Side-chain replacements in a nanobody against a bacterial mRNA interferase

The target is a bacterial mRNA interferase: MSSYLKLSVRQILSIKPSTPTINPQRGEIWWVNFDPSTGEEIKKTRPAVIITAPGMGRSQLKIVVPIIGWKPHYTKYLWMFKLSPSKTNGLTKESSADASQVKSISVQRFGKQIGIVTADELDNILAAVALVIGYNP

The starting nanobody, numbered sequentially along its chain, is: QLQLVESGGGLVQPGGSLRLSCEASGFTFSRLFFGWYRQAPGKQRELVAFITREGRANYADSVKGRFTISRDNAKNTVYLQMNSLRPEDTAIYYCAALAVGSTGFGFYWGKGTPVTVSS

Backbone model:
Amino acid sequence: MSSYLKLSVRQILSIKPSTPTINPQRGEIWWVNFDPSTGEEIKKTRPAVIITAPGMGRSQLKIVVPIIGWKPHYTKYLWMFKLSPSKTNGLTKESSADASQVKSISVQRFGKQIGIVTADELDNILAAVALVIGYNP
Amino acid sequence: QLQLVESGGGLVQPGGSLRLSCEASGFTFSRLFFGWYRQAPGKQRELVAFITREGRANYADSVKGRFTISRDNAKNTVYLQMNSLRPEDTAIYYCAALAVGSTGFGFYWGKGTPVTVSS
């Protein structure tokens, strides 16, 4: 015999929240689906660090730097910052933040949070972005 | 307030060498990223060399193998060793510092030091 499920008024009011459940924040590392993409754009689902400036509110766009697997020849490129696995950043292998792939993406591309970078890690990623965009006012 | 003071510029013959120095004060030196830029008359200012907090360096293709950027945290000084100088290296050379993170965000210029490479 199937029983009928009945919901309380409180349960009904909470079934459909009025706002999105995620708001990725600066310094956090999340899984991001970069597909579809074109040419040499970063592809697949990969980790990415949010670098959106403080005070941008609950924007539906986030500025991110993708994270890829580390290769030794990346030491030649200042736009590649090495990220070693840590408890706080949640990475599982030696990685690189690739500032040449910095982009604005929809919050809809975000999966689950992996971790958070340290202040020093974030500073290095921001410096790499500044170099790539030619910031020298 | 961060201040950057360059020195070591001057007149030198082609094939010669110069060492530029940039002394920084007013911030915690070890937290800064540094670069050397140059501007020839009528041209845009261009990045010549950049050095991270950890001492990793990168160079413009036009100077790679001839110029070396370094930093001495004990002396609060960034250097640019310029070897095998060419007339095309003639420019005003600027030290620059980048601050990010908890110390603030900003990009800061020195006053510049002129370098002339001429016979």

All structures and binding effects described here are computed predictions, not measurements.

The starting nanobody serves as the template for the first mutant, F33H+N58Y+G101N. The binder's Phe33, in CDR1, rests against target Asp123, Asn124 and Ala127. Its Asn58, in CDR2, touches target Leu78, and its Gly101, in CDR3, grazes target Asp123. If these replacements are made, the nanobody is predicted to bind far worse. No reliable bound arrangement emerges, so the new contacts are unknown. A smaller, more polar ring at 33 may cover the target helix poorly.

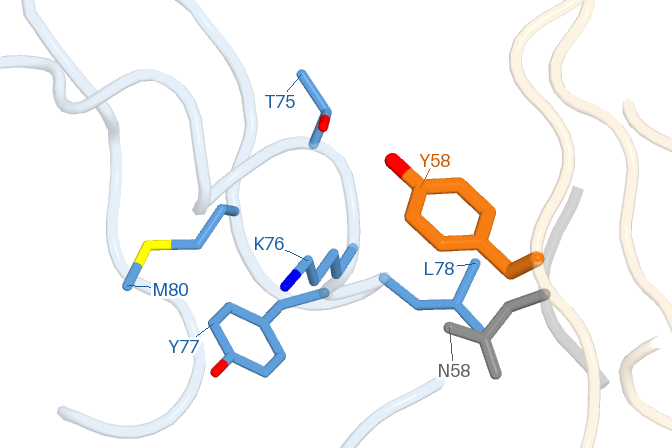
N58Y beside target Thr75 to Leu78 and Met80, with the old side chain gray, the new one orange and target residues blue. The close-ups each come from a single predicted structure, whose polar contacts are dashed; the text follows the consensus of the predictions, so the two can differ.

F50M+E54A+N58Q alters CDR2, where Phe50 lies against target Leu78 and Leu131, Glu54 hydrogen-bonds to target Asn124, and Asn58 meets target Leu78. Our model estimates that binding falls sharply, and the template stays. The binder cannot be placed confidently, perhaps because flexible methionine fits the two leucines less well than a flat ring.

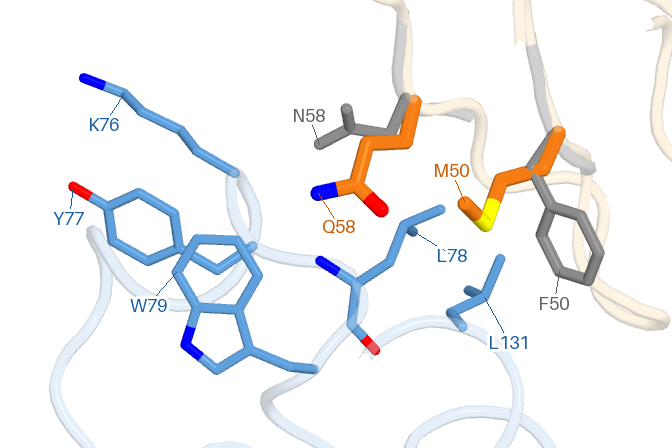
F50M+N58Q, overlaid on the template's pose, near target Lys76 to Trp79 and Leu131.

In R31Y+N58Q+F105H+G106L, the outgoing Arg31 forms salt bridges with target Asp120 and Asp123, and Asn58 touches target Leu78. In CDR3, Phe105 leans on target Tyr135, which Gly106 only brushes. This mutant's predicted grip is far looser than the template's. Its position is uncertain, but lost charge pairing and weaker aromatic packing are plausible causes.

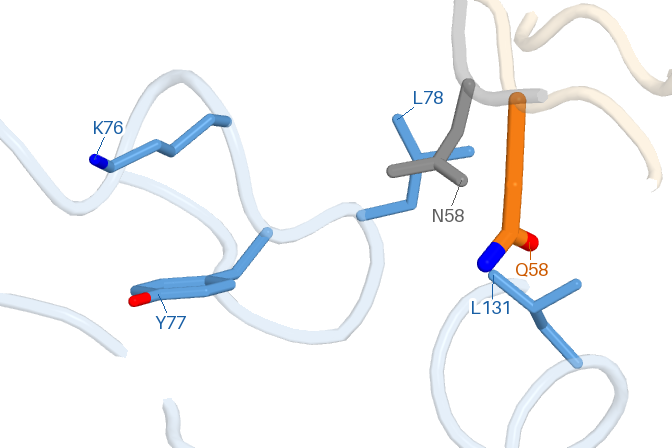
N58Q near target Lys76, Tyr77, Leu78 and Leu131.

F33L+R53G replaces two residues facing the same helix: Phe33 covers target Asp123, Asn124 and Ala127, while Arg53, in CDR2, pairs with target Asp120 and Asp123. With both replacements, the nanobody is expected to bind far worse. No dependable complex results. Glycine cannot form the salt bridges, and leucine may be a poor substitute for a broad ring.

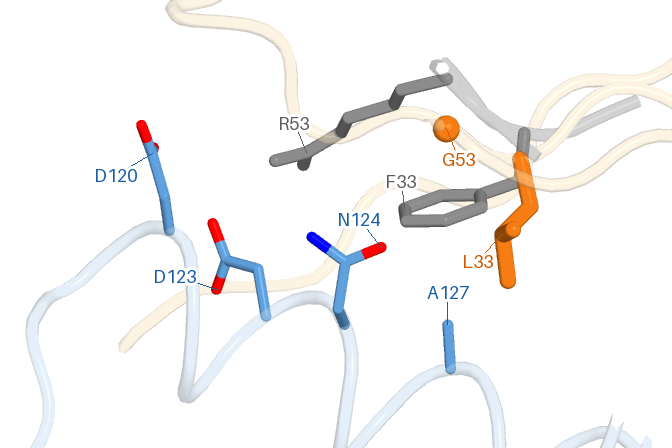
F33L+R53G beside target Asp120, Asp123, Asn124 and Ala127.

F33N+F50W+F107I exchanges three binder rings: Phe33 on the target helix, Phe50 on the target leucines, and CDR3's Phe107 on target Tyr135, Asn136 and Pro137. Our model estimates greatly diminished binding. With three packing sites altered and no trustworthy structure, the loss cannot be assigned to any one.

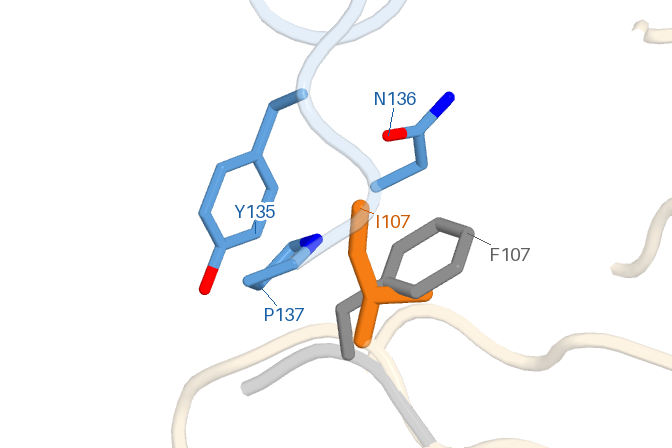
F107I, overlaid on the template's pose, beside target Tyr135, Asn136 and Pro137.

F33S+R56V+G106F changes the helix-facing Phe33 along with Arg56 and Gly106, which only skim target Met80 and Tyr135, respectively. The modelled grip is much looser than before. The new contacts are unresolved, though little serine would probably leave bare the surface that phenylalanine covers.

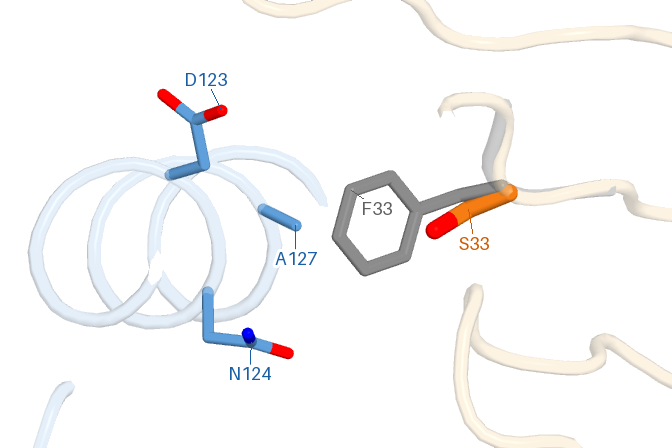
F33S, overlaid on the template's pose, beside target Asp123, Asn124 and Ala127.

F50Y+G106E adds a hydroxyl to the ring touching target Leu78 and Leu131, and puts an acid where glycine brushes target Tyr135. If both are made, predicted binding is far worse, with no settled placement. Burying a hydroxyl among leucines could be costly, but so could losing glycine's backbone freedom in CDR3.

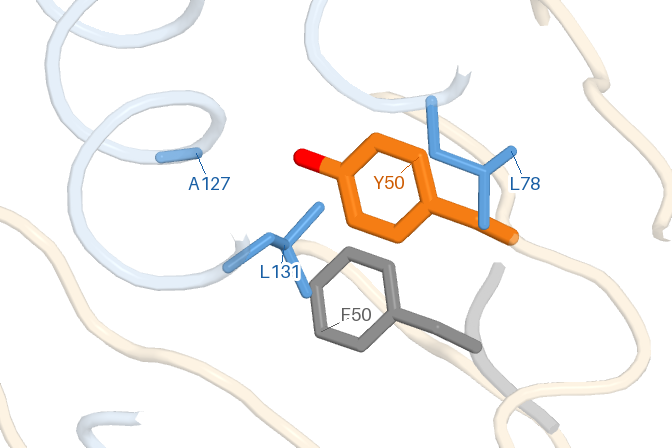
F50Y near target Leu78, Ala127 and Leu131.

In R53I+A57G+L98F, the original Arg53 pairs with target Asp120 and Asp123, Ala57 has no lasting contact, and CDR3's Leu98 sits against target Ala127, Ala130 and Tyr135. Our model estimates a steep drop in binding, so the starting design remains the template. The complex is poorly defined. Isoleucine removes a charge, and phenylalanine may crowd the helix.

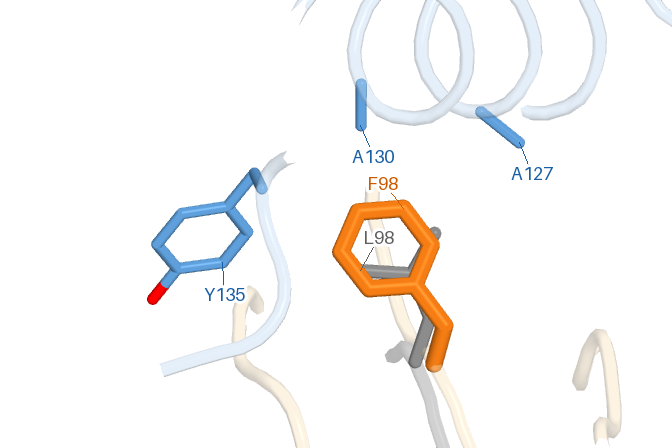
L98F beside target Ala127, Ala130 and Tyr135.

T52R+N58M+F107W replaces Thr52, a CDR2 residue with no steady partner, Asn58 on target Leu78, and Phe107 on target Tyr135 to Pro137. The mutant's predicted grip is tighter, and it becomes the template.

The binder's Arg52 now reaches target Phe81 and hydrogen-bonds to the backbone of target Met80 and to both backbone and side chain of target Asn124. Its Met58 still touches target Leu78. Its Trp107 keeps the old packing and adds a hydrogen bond to the backbone of target Tyr135, which suits a ring with an NH donor. Elsewhere, framework Arg45 gains hydrogen bonds to target Asn136, and binder Val100 meets target Leu126. The added hydrogen bonds probably help, although no replacement is tested alone.

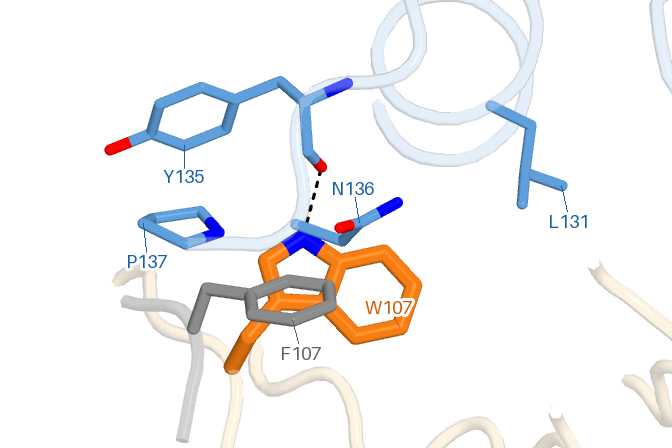
F107W beside target Leu131, Tyr135, Asn136 and Pro137.

F50T+M58V+L98I+W107E alters side chains that now rest on target Leu131, Leu78, Ala127 and the Tyr135 to Pro137 loop, respectively. If these replacements are made, the nanobody is expected to bind far worse than the template. No convincing complex forms in the model, plausibly because trading two aromatic rings for smaller polar groups strips away much of the packing.

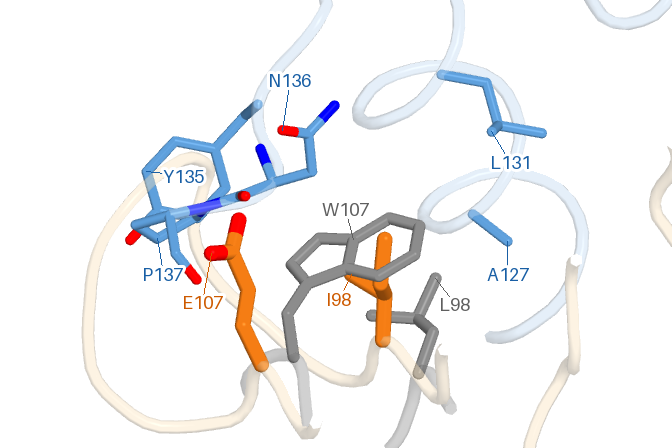
L98I+W107E, overlaid on the template's pose, near target Ala127, Leu131 and Tyr135 to Pro137.

R52F+R53Y+M58F puts rings in place of Arg52, hydrogen-bonded to target Met80 and Asn124, Arg53, paired with the target aspartates, and Met58, on target Leu78. Our model estimates diminished binding, and the template is kept. All three rings find partners: Phe52 on target Leu78 and Leu131, Tyr53 on target Asp120 and Asp123, and Phe58 on target Leu78. Even with some contacts gained elsewhere, this packing apparently cannot repay the lost hydrogen bonds and salt bridges.

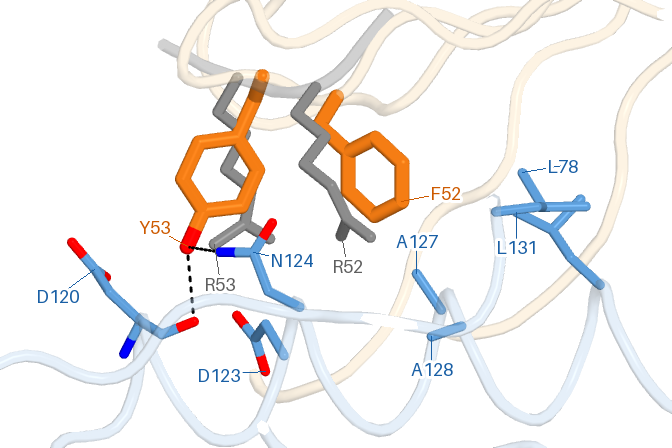
R52F+R53Y near target Leu78, Asp120, Asp123, Asn124 and Leu131.

In Y59D+A99L+G101S+G104R, the outgoing Gly101 grazes target Asp123, while Tyr59 in CDR2 and Ala99 and Gly104 in CDR3 make no steady contact. The computed grip is tighter, and all four replacements enter the template. The new side chains touch the target no more than the old ones, so their contacts do not explain the gain. Binder Arg56 does acquire a hydrogen bond to the backbone of target Met80, and binder Phe105 reaches target Ala130, suggesting an indirect effect on loop shape.

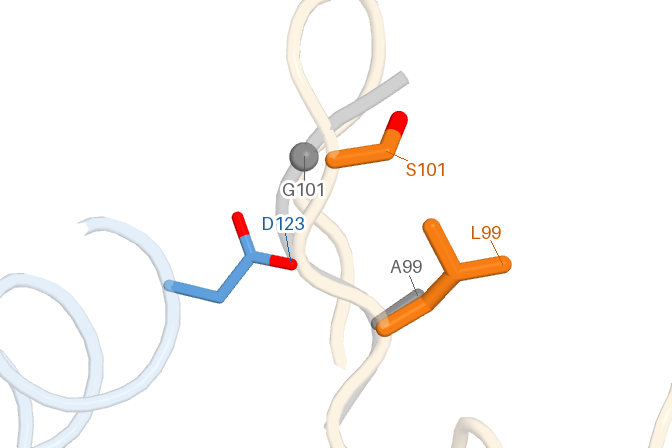
A99L+G101S with target Asp123.

R56K+M58N changes Arg56, bonded to the backbone of target Met80, and Met58, which lies along target Lys76, Tyr77 and Leu78. With this pair, the nanobody is predicted to bind far better, and the mutant becomes the template.

The binder's Lys56 rests on target Thr75 and hydrogen-bonds to its backbone. Its Asn58 bonds to the backbone of target Thr75 and Lys76 while still touching Leu78. Anchoring this loop seems to outweigh two costs: binder Arg31 loses its salt bridge to target Asp123, and binder Glu54 sits near the like charge of target Asp120. The starting design has Asn58 without these bonds, so its value probably depends on its neighbours.

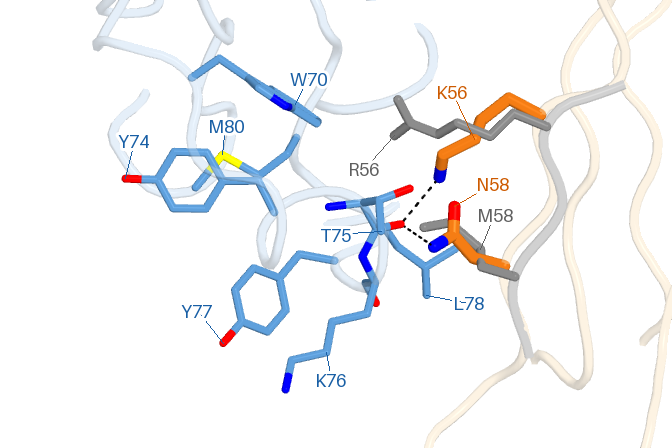
R56K+M58N near target Tyr74 to Leu78 and Met80.

F33Q+F105Y replaces Phe33, still against target Asp123, Asn124 and Ala127, and Phe105, on target Tyr135. Our model estimates a large loss of binding and cannot place the mutant reliably. This fits a need for phenylalanine at 33, though the added hydroxyl at 105 may contribute.

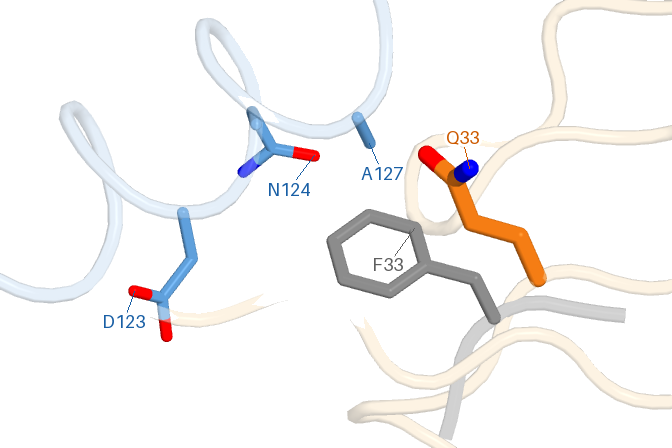
F33Q beside target Asp123, Asn124 and Ala127.

F33H+F50M+R53H changes Phe33 on the target helix, Phe50 on target Leu131, and Arg53 on target Asp120 and Asp123. The predicted grip is far looser than the template's, with no clear bound arrangement. Histidine, short and mostly neutral, is unlikely to preserve arginine's salt bridges, and both phenyl rings are lost too.

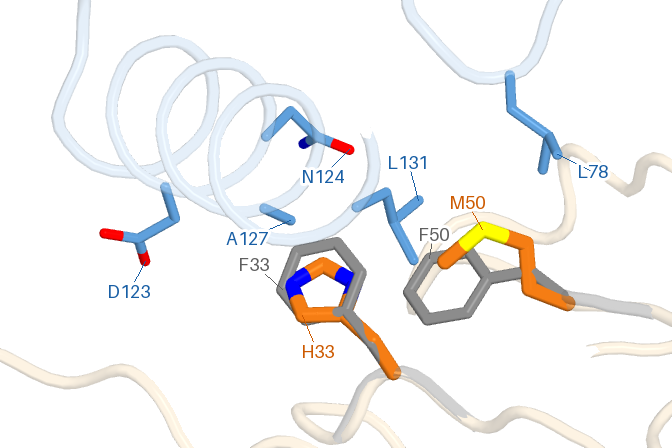
F33H+F50M, overlaid on the template's pose, near target Leu78, Asp123, Asn124, Ala127 and Leu131.

The best design overall carries T52R+R56K+Y59D+A99L+G101S+G104R+F107W, with position 58 back at asparagine. It has a confidently modelled interface and is predicted to bind far better than the start: QLQLVESGGGLVQPGGSLRLSCEASGFTFSRLFFGWYRQAPGKQRELVAFIRREGKANDADSVKGRFTISRDNAKNTVYLQMNSLRPEDTAIYYCAALLVSSTRFGWYWGKGTPVTVSS

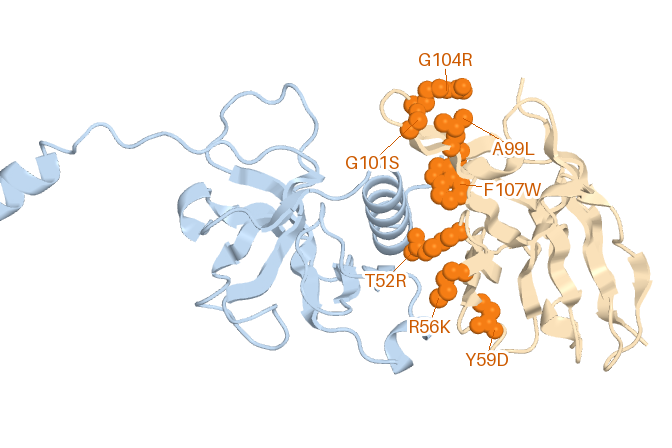
The final complex, with the target pale blue, the binder pale orange and side chains that differ from the start as orange spheres.

Against this target, the predictions favor a nonpolar centre in the binder: Phe33 and Leu98 on the helix around target Ala127, Phe50 on target Leu131, and Phe105 and Trp107 on the loop around target Tyr135. Around that centre they favor positive charges and hydrogen-bond donors. Binder Arg31 and Arg53 face the acidic patch of target Asp120 and Asp123, Arg52 reaches target Asn124, Lys56 and Asn58 hold the backbone around target Thr75, and framework Arg45 and Trp109 engage target Asn136.

The predictions argue against replacing the binder's Phe33, Phe50 or Arg53, even with similar residues, against losing the ring at 107, and against trading the arginines for aromatics. Mutants that alter its Leu98, Phe105 or Gly106 also fare poorly. Because every mutant combines several replacements, these preferences are inferred from patterns across mutants, and none is established for a single residue.